Interviewer: What surface does this minibinder cover on its target, holo-[acyl-carrier-protein] synthase from Eubacteriales?

The target sequence is: MLEETMSEIVGIGVDMIEISRVLAAYSKESFRKRHFTEEEQQLIAHKEARAATTFAAKEAVVKAMGTGFTGISPIEINILRDPSGRPTVTLFGRAKEKALDLGIDQILLSIADTKEMAIAYATAISSGR

The starting binder is: GDEKELLKIFEEAEKEIKKAKTLEEKIKILAKVKKKFRKPKDYVTEAGQAQKAAMLEHFAQIFSDTIEQLVEIREKKLEKQ

Folding the sequences together gives this model.
Amino acid sequence: MLEETMSEIVGIGVDMIEISRVLAAYSKESFRKRHFTEEEQQLIAHKEARAATTFAAKEAVVKAMGTGFTGISPIEINILRDPSGRPTVTLFGRAKEKALDLGIDQILLSIADTKEMAIAYATAISSGR
Amino acid sequence: GDEKELLKIFEEAEKEIKKAKTLEEKIKILAKVKKKFRKPKDYVTEAGQAQKAAMLEHFAQIFSDTIEQLVEIREKKLEKQ
Repeated sequence: MLEETMSEIVGIGVDMIEISRVLAAYSKESFRKRHFTEEEQQLIAHKEARAATTFAAKEAVVKAMGTGFTGISPIEINILRDPSGRPTVTLFGRAKEKALDLGIDQILLSIADTKEMAIAYATAISSGR
Repeated sequence: GDEKELLKIFEEAEKEIKKAKTLEEKIKILAKVKKKFRKPKDYVTEAGQAQKAAMLEHFAQIFSDTIEQLVEIREKKLEKQ
């Protein structure tokens, strides 16, 4: 009864990356357009460390889904903030279709950065149905 | 290095979480994993060790944030019943 309505963790993913490595790559237009949506690039323009935390977040998301980027483009994963400042995940295209096939209703995201490292942790949630 | 050891902790936690049958069991597993990140033994003497200690503290906060979100989801489901 309660067990039939309980949320279930489908998968978890973690990623850590050196901020300097992502910023160096981010200086190249091809890297930006391949890995970041326009909305994400606007957020990164306000705080460049977001390039690294956003990149780590997308890696963590696809790990939580169990897919990696096989058949999924990084721009199909949009990492933004809600009004309270909490990171949010929105999926498009094949990333969205894969999540639906896996029964994933929600992806929770927690991110952090030190002076040198970006850290992201994603939890893929199913409502059990 | 230290990053690989930390990632191994996550990999082991994922295996335990997949075996658990209830959300409460999964939350308990996350709380146990969080404790592994709060008291690193080796950050006493160097700047690199201070950065490692800060990174471990951020991992502990990440698990705390994740647990809080899972509890919120569980509470919402119970209110609907």

Designer: Its three helices lie across a face made mostly of beta strands. There the target exposes hydrophobic side chains, including Ile9, Val14, Met16, Leu108 and Ile119, along with aromatic Tyr121 and polar Ser110. Every verdict on binding here comes from a predicted interface, so structures and outcomes alike are computed rather than measured.

Interviewer: What happens with I73V, where binder Ile73 touches target Leu108?

Designer: Predicted affinity is essentially unchanged, so the starting design stays. Valine still reaches target Leu108, which suggests that isoleucine's extra carbon adds little.

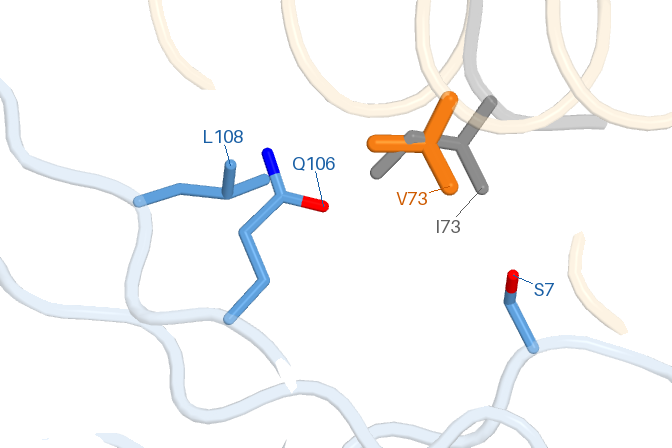
Binder substitution I73V, with the old side chain in gray, the new one in orange, and target Ser7, Gln106 and Leu108 in blue. Dashes in these pictures mark polar contacts in a single prediction; the description keeps to bonds found in a majority of the models.

Interviewer: And E3L+F59L+T66H+R74H? Binder Glu3 meets target Met16, binder Phe59 covers target Val14, Met16 and Ile119, and binder Thr66 meets target Tyr121. Binder Arg74 has no steady partner.

Designer: The calculation disfavors this candidate, and it is dropped. The binder cannot be placed reliably, so there are no contacts to show which substitution is responsible.

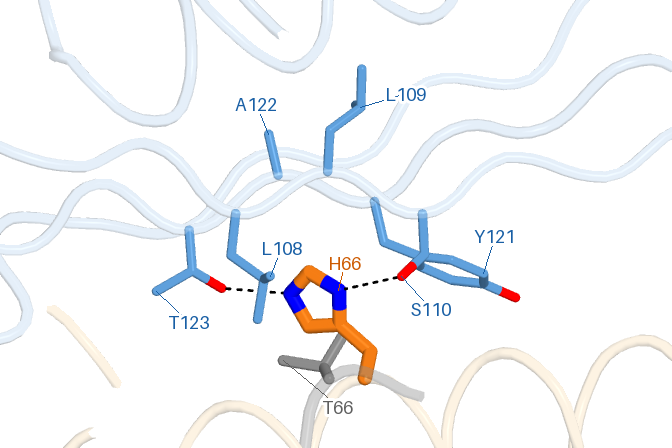
T66H beside target Leu108, Ser110, Tyr121 and Thr123.

Interviewer: F10M replaces a binder ring that rests on target Val14 and Tyr121. How does it fare?

Designer: The prediction is level, and phenylalanine stays. Methionine touches the same target residues, so a flexible hydrophobic chain can apparently stand in for the ring.

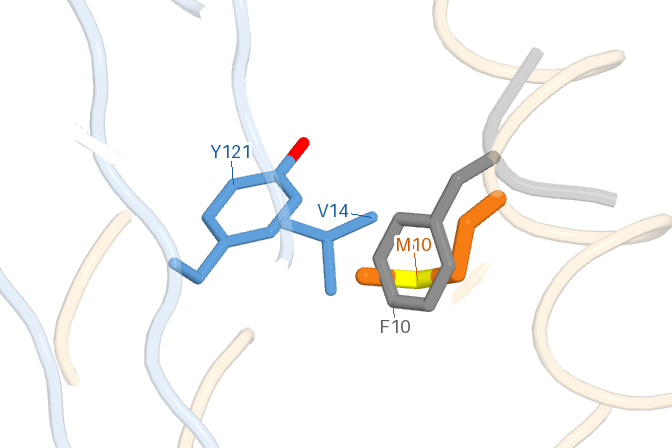
F10M with target Val14 and Tyr121.

Interviewer: What about K26Q, where binder Lys26 lies against target Ile9?

Designer: It is predicted to bind far more tightly and becomes the best design so far. Glutamine keeps that contact and adds a hydrogen bond to the backbone of target Ile9. Binder Ile17, Leu23 and Leu70 also gain contacts with target Ile12, Ser7 and Ile9, respectively. A neutral amide probably suits this strand better than a charge, helping its neighbors settle in.

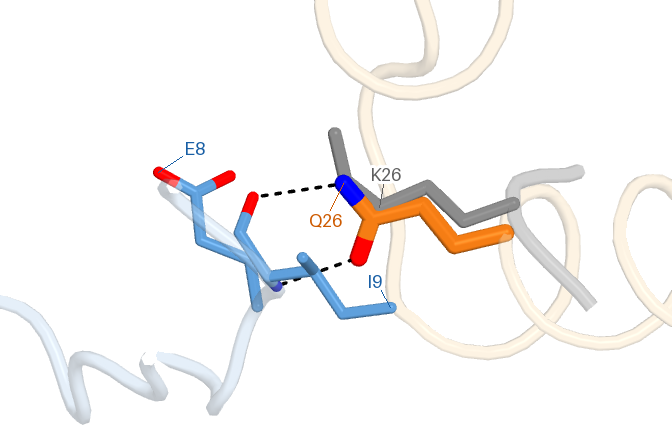
K26Q next to target Glu8 and Ile9.

Interviewer: Take E3M+L30M+T66L+L70M. Binder Glu3 touches target Met16, binder Leu30 grazes target Ile9 and Tyr121, binder Thr66 meets that same tyrosine, and binder Leu70 sits among target Ile9, Leu108 and Ile125.

Designer: Predicted affinity hardly moves, and none is kept. Binder Met3 adds target Met117, and binder Leu66 adds target Leu108 through Ser110. But binder Met30 and Met70 only skim the surface, and binder Gln26 loses its hydrogen bond. The gains and losses may cancel.

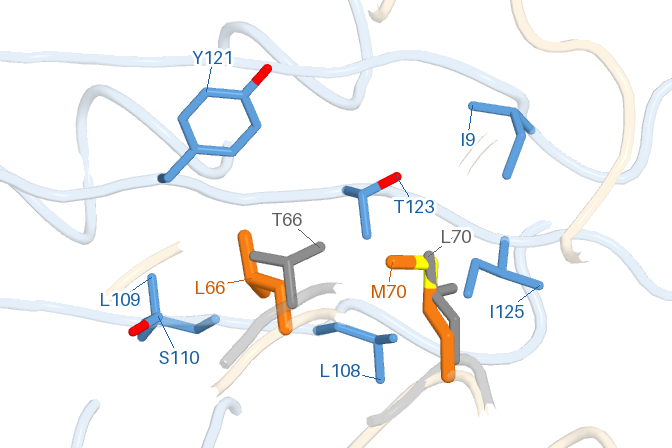
T66L+L70M among target Ile9, Leu108, Ser110, Tyr121 and Ile125.

Interviewer: How about Q26K+D65S+T66H+E72A? Binder Gln26 and Asp65 hydrogen-bond to target Ile9 and Ser110, respectively. Binder Thr66 touches target Tyr121, and binder Glu72 forms a salt bridge with target Arg86.

Designer: Predicted affinity is much lower, so the candidate is discarded. No dependable pose emerges. Changing several polar partners together is a plausible cause, but their effects cannot be separated.

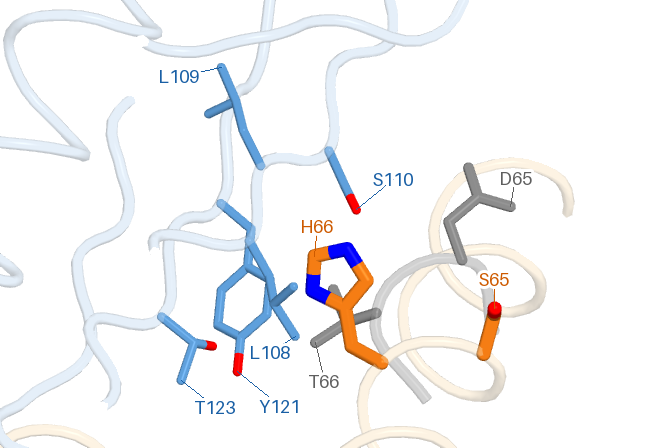
D65S+T66H near target Leu108, Ser110, Tyr121 and Thr123.

Interviewer: In A54E+T66H, binder Ala54 has no lasting contact, and binder Thr66 touches target Tyr121. What follows?

Designer: The pair is favored by the calculation, and both carry forward. Binder His66 spreads over target Leu108, Leu109, Ser110, Tyr121 and Ala122, with hydrogen bonds to target Ser110 and Thr123, while binder Asp65 loses its bond to that serine. Binder Glu54 finds no steady partner. Histidine, a flat ring with polar nitrogens, is thus the likelier contributor, though it is not isolated. It also appears in two disfavored candidates, so the accompanying substitutions seem to matter.

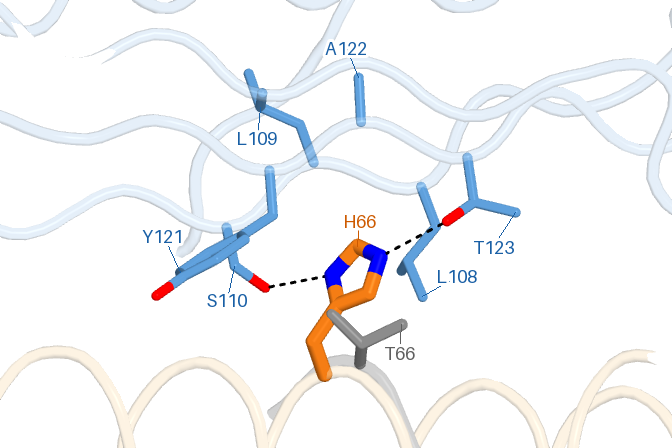
T66H with target Leu108, Leu109, Ser110, Tyr121, Ala122 and Thr123.

Interviewer: Binder Leu70 now contacts target Leu108, Thr123 and Ile125. What does L70E do?

Designer: This candidate is predicted to bind far more weakly, and leucine stays. Its placement is uncertain, but a carboxylate would probably pay heavily for shedding water against that largely hydrophobic patch.

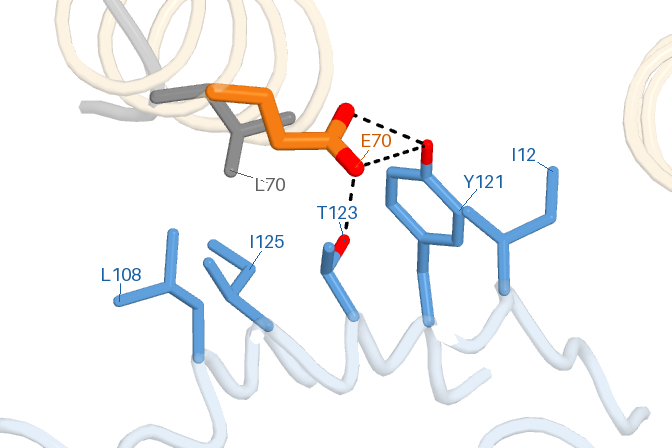
L70E beside target Leu108, Thr123 and Ile125.

Interviewer: And F59L alone? Binder Phe59 spans target Met16, Ala112 through Thr114, Met117 and Ile119, with a backbone hydrogen bond to target Tyr121.

Designer: Predicted affinity is lower, so it is not kept. Leucine merely brushes target Ile119. It seems too small to fill the ring's space, and new contacts elsewhere do not make up the difference.

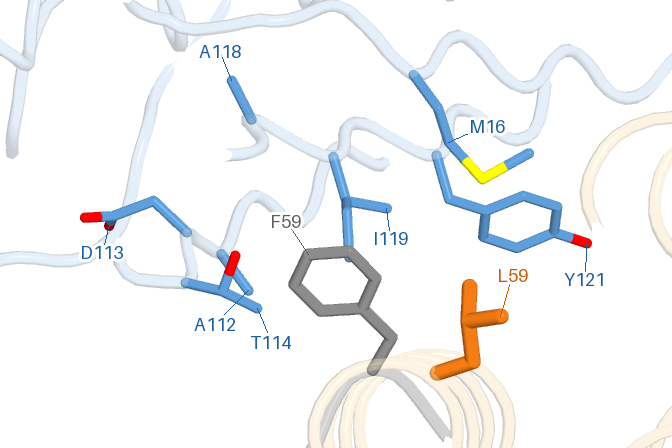
F59L among target Met16, Ala112, Thr114, Ile119 and Tyr121.

Interviewer: What comes of I17M, given that binder Ile17 rests on target Ile9 and Ile12?

Designer: The calculation disfavors it, and isoleucine remains. Methionine keeps target Ile12 but trades target Ile9 for Tyr121. The binder shifts, bringing its Glu3 near the like charge of target Glu116. A shorter, branched side chain may hold the alignment better.

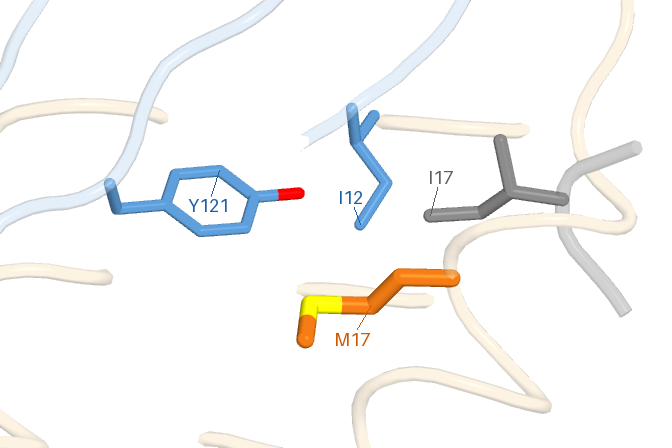
I17M near target Ile12 and Tyr121, with the old binder laid onto the new pose.

Interviewer: Consider L7E+Q26K. Binder Leu7 touches target Val14, while binder Gln26 lies along target Glu8 and Ile9, bonding to the latter's backbone.

Designer: It is strongly disfavored by the calculation and set aside. There is no trustworthy pose to inspect. Placing a charge beside valine and removing the glutamine amide could both contribute.

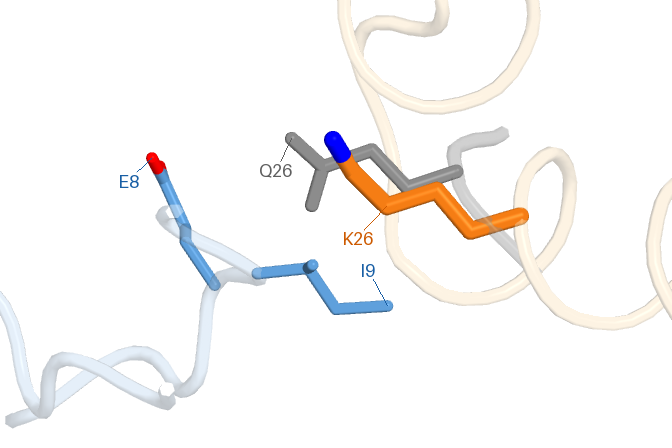
Q26K alongside target Glu8 and Ile9.

Interviewer: What about E14K+Q26K+F59L+H66T? Binder Glu14 and Gln26 bond to the target backbone at Ile12 and Ile9. Binder Phe59 covers the patch around target Met16 and Ile119, and binder His66 bonds to target Ser110 and Thr123.

Designer: Predicted affinity is far lower, leaving the best design so far in place. The binder shifts, and all those hydrogen bonds disappear. Binder Leu59 retains only target Ile119, and binder Thr66 only target Tyr121. The cost is probably shared among the substitutions.

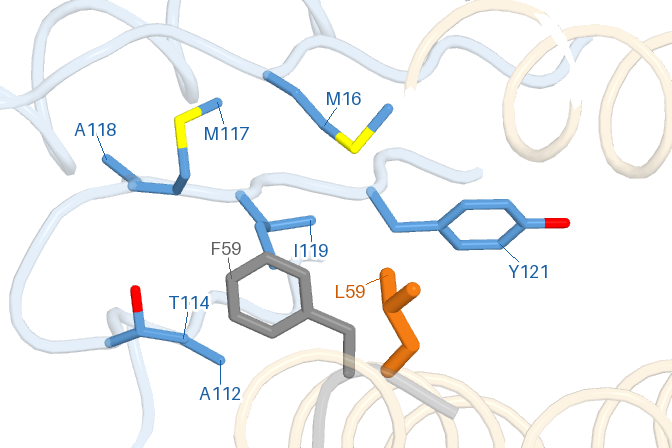
F59L with target Met16, Ala112, Met117 and Ile119.

Interviewer: In L23V+F63W, binder Leu23 starts against target Ser7 and Ile9, and binder Phe63 against target Tyr121. How does that go?

Designer: The pair is predicted to bind much more weakly and is dropped. In a shifted pose, binder Val23 trades those contacts for a backbone hydrogen bond with target Glu8, and binder Trp63 scarcely reaches the tyrosine. Either change in size might upset the fit.

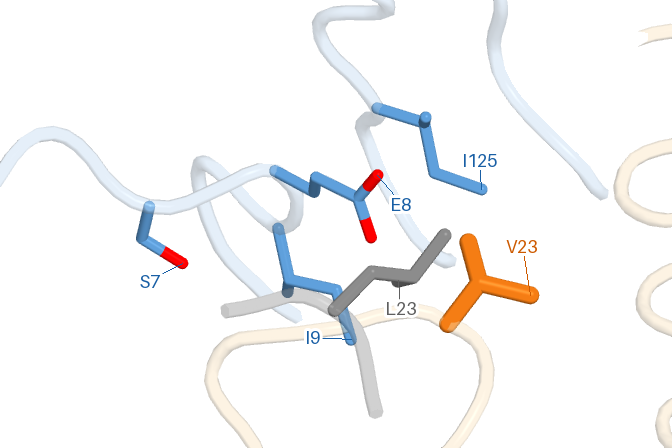
L23V near target Ser7, Glu8, Ile9 and Ile125.

Interviewer: And F37W+Q51N? Binder Phe37 grazes target Tyr121, and binder Gln51 grazes target Glu116.

Designer: The calculation has no real preference, so neither is adopted. Tryptophan makes fuller contact with the tyrosine, while asparagine has no steady partner. Added contact evidently need not raise predicted affinity.

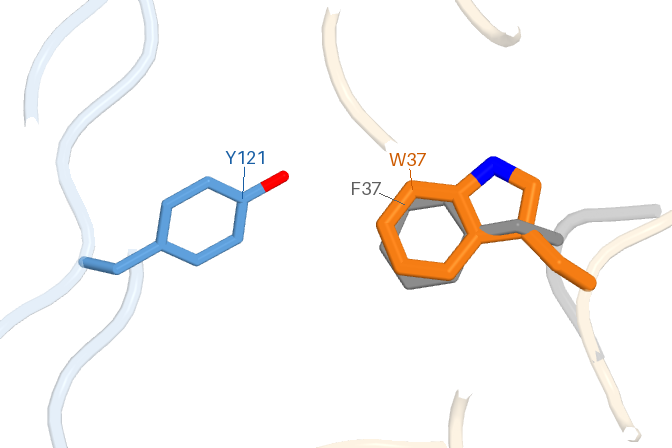
F37W beside target Tyr121.

Interviewer: Binder His58 lightly touches target Ala112, Asp113 and Thr114. What does H58Y give?

Designer: Predicted affinity is about the same, and the substitution is not kept. Tyrosine settles against target Ala112, but binder Met55 loses target Met16 and binder Phe59 loses target Asp113, perhaps offsetting that gain.

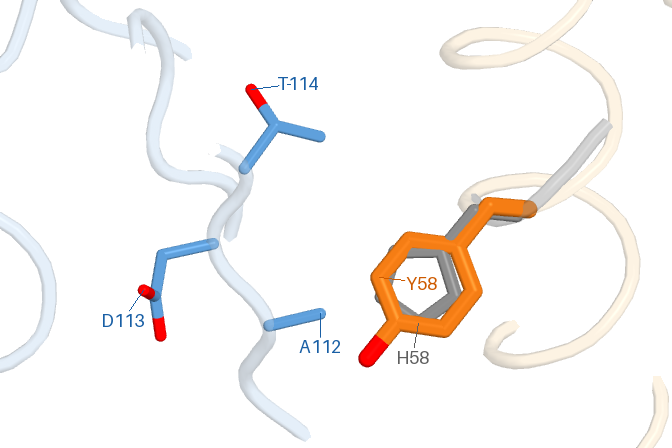
H58Y with target Ala112, Asp113 and Thr114.

Interviewer: How does I17L+H58I+I62M+K77D fare? Binder Ile17 meets target Ile9 and Ile12, binder His58 skims target Ala112 through Thr114, and binder Ile62 touches target Ala112 and Tyr121. Binder Lys77 hydrogen-bonds to target Ser7 and forms a salt bridge with target Asp105.

Designer: Predicted affinity is higher, making this the best design so far. Binder Leu17 keeps the same partners, binder Ile58 rests on target Ala112 and Ile119, and binder Met62 adds target Ser110, Ile111 and Ile119. Binder Asp77 gives up the salt bridge but touches target Met6 and bonds to both the backbone and side chain of target Ser7. Fuller hydrophobic coverage and a better hold on that loop may both help, but no single substitution can take the credit.

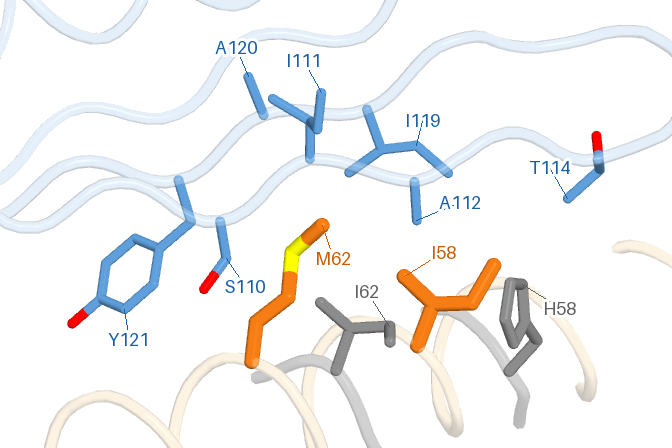
H58I+I62M over target Ser110, Ile111, Ala112, Ile119 and Tyr121.

Interviewer: Take L6F+F59Y+F63L+L70R. Binder Leu6 touches target Met16, and binder Phe59 covers target Val14, Met16 and Ile119. Binder Phe63 meets target Tyr121, and binder Leu70 meets target Ile9, Leu108 and Ile125.

Designer: The calculation heavily disfavors it, and nothing carries forward. Binder Phe6 has no steady contact, binder Tyr59 swaps target Val14 for Thr114, and binder Gln26 loses its hydrogen bond. Binder Leu63 and Arg70 keep the old partners, which puts arginine's charge by hydrophobic side chains. That is one possible cause among several.

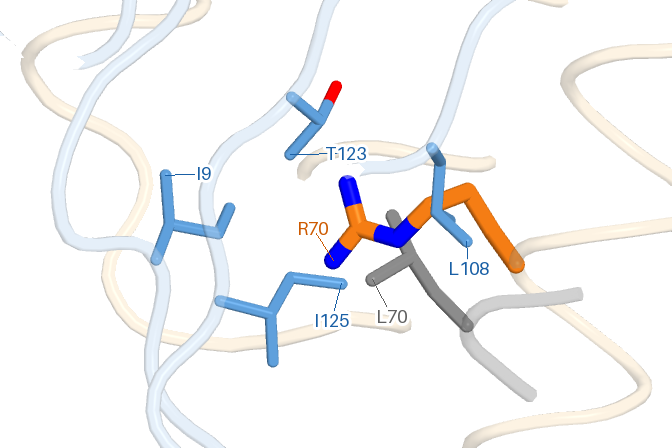
L70R among target Ile9, Leu108, Thr123 and Ile125.

Interviewer: What about F63G, at the binder ring that touches target Tyr121?

Designer: Predicted affinity is much lower, so phenylalanine stays. Glycine hardly reaches the tyrosine, and target Ile9 loses its contacts with binder Leu17 and Leu30 and its hydrogen bond with binder Gln26. Removing the ring probably leaves a gap, and glycine may also loosen the helix.

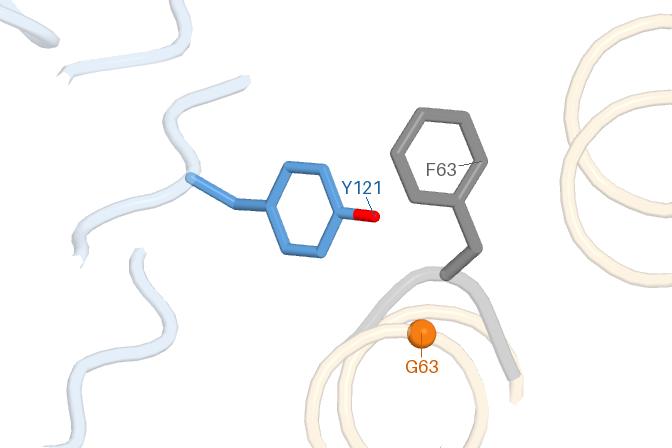
F63G next to target Tyr121.

Interviewer: And L30W, where binder Leu30 lies against target Ile9?

Designer: It is predicted to bind far more weakly and is not kept. Tryptophan meets target Tyr121 instead, and the binder shifts. Target Ile9 loses binder Leu17 and Leu23, along with the hydrogen bond from binder Gln26. The rigid indole is probably too bulky, whereas flexible methionine is tolerated here in an earlier combination.

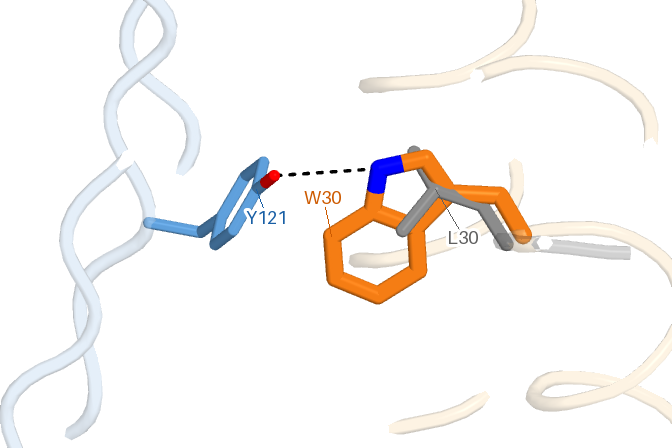
L30W near target Tyr121, with the old binder laid onto the new pose.

Interviewer: Which design comes out best overall?

Designer: The one carrying I17L+K26Q+A54E+H58I+I62M+T66H+K77D. It is predicted to bind far more tightly than the start, and its interface is modelled with confidence.

Its sequence is: GDEKELLKIFEEAEKELKKAKTLEEQIKILAKVKKKFRKPKDYVTEAGQAQKAEMLEIFAQMFSDHIEQLVEIREKDLEKQ

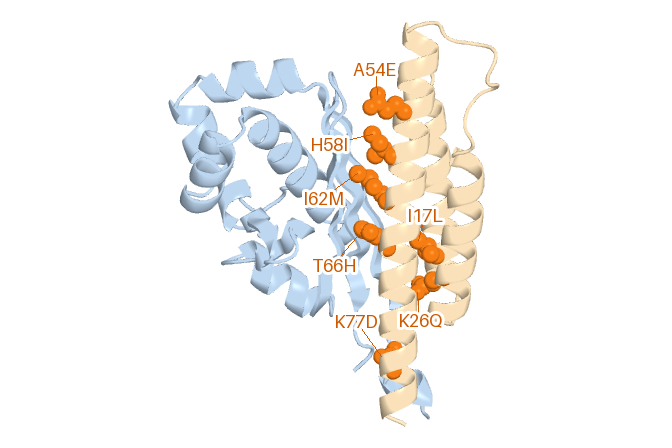
The whole final complex, with the target in pale blue, the binder in pale orange, and side chains that differ from the start as orange spheres.

Interviewer: So what does this target want from a binder?

Designer: The predictions favor closely fitted hydrophobic side chains across the strands. That means binder Phe59 over target Val14, Met16 and Ile119, binder Phe63 against target Tyr121, and binder Leu70 by target Leu108 and Ile125. Around target Ile9, they favor medium-sized aliphatic residues at binder positions 17, 23 and 30.

They also favor well-placed hydrogen bonds. The clearest case is the neutral amide of binder Gln26 at the backbone of target Ile9. Binder His66 at target Ser110 and Thr123, and binder Asp77 at target Ser7, have support only from combinations, as do hydrophobic binder Ile58 and Met62 over target Ala112 and Ile119.

In the binder, the predictions argue against lysine at 26, a charge at 70, leucine at 59, glycine at 63, methionine at 17 and a bulky ring at 30.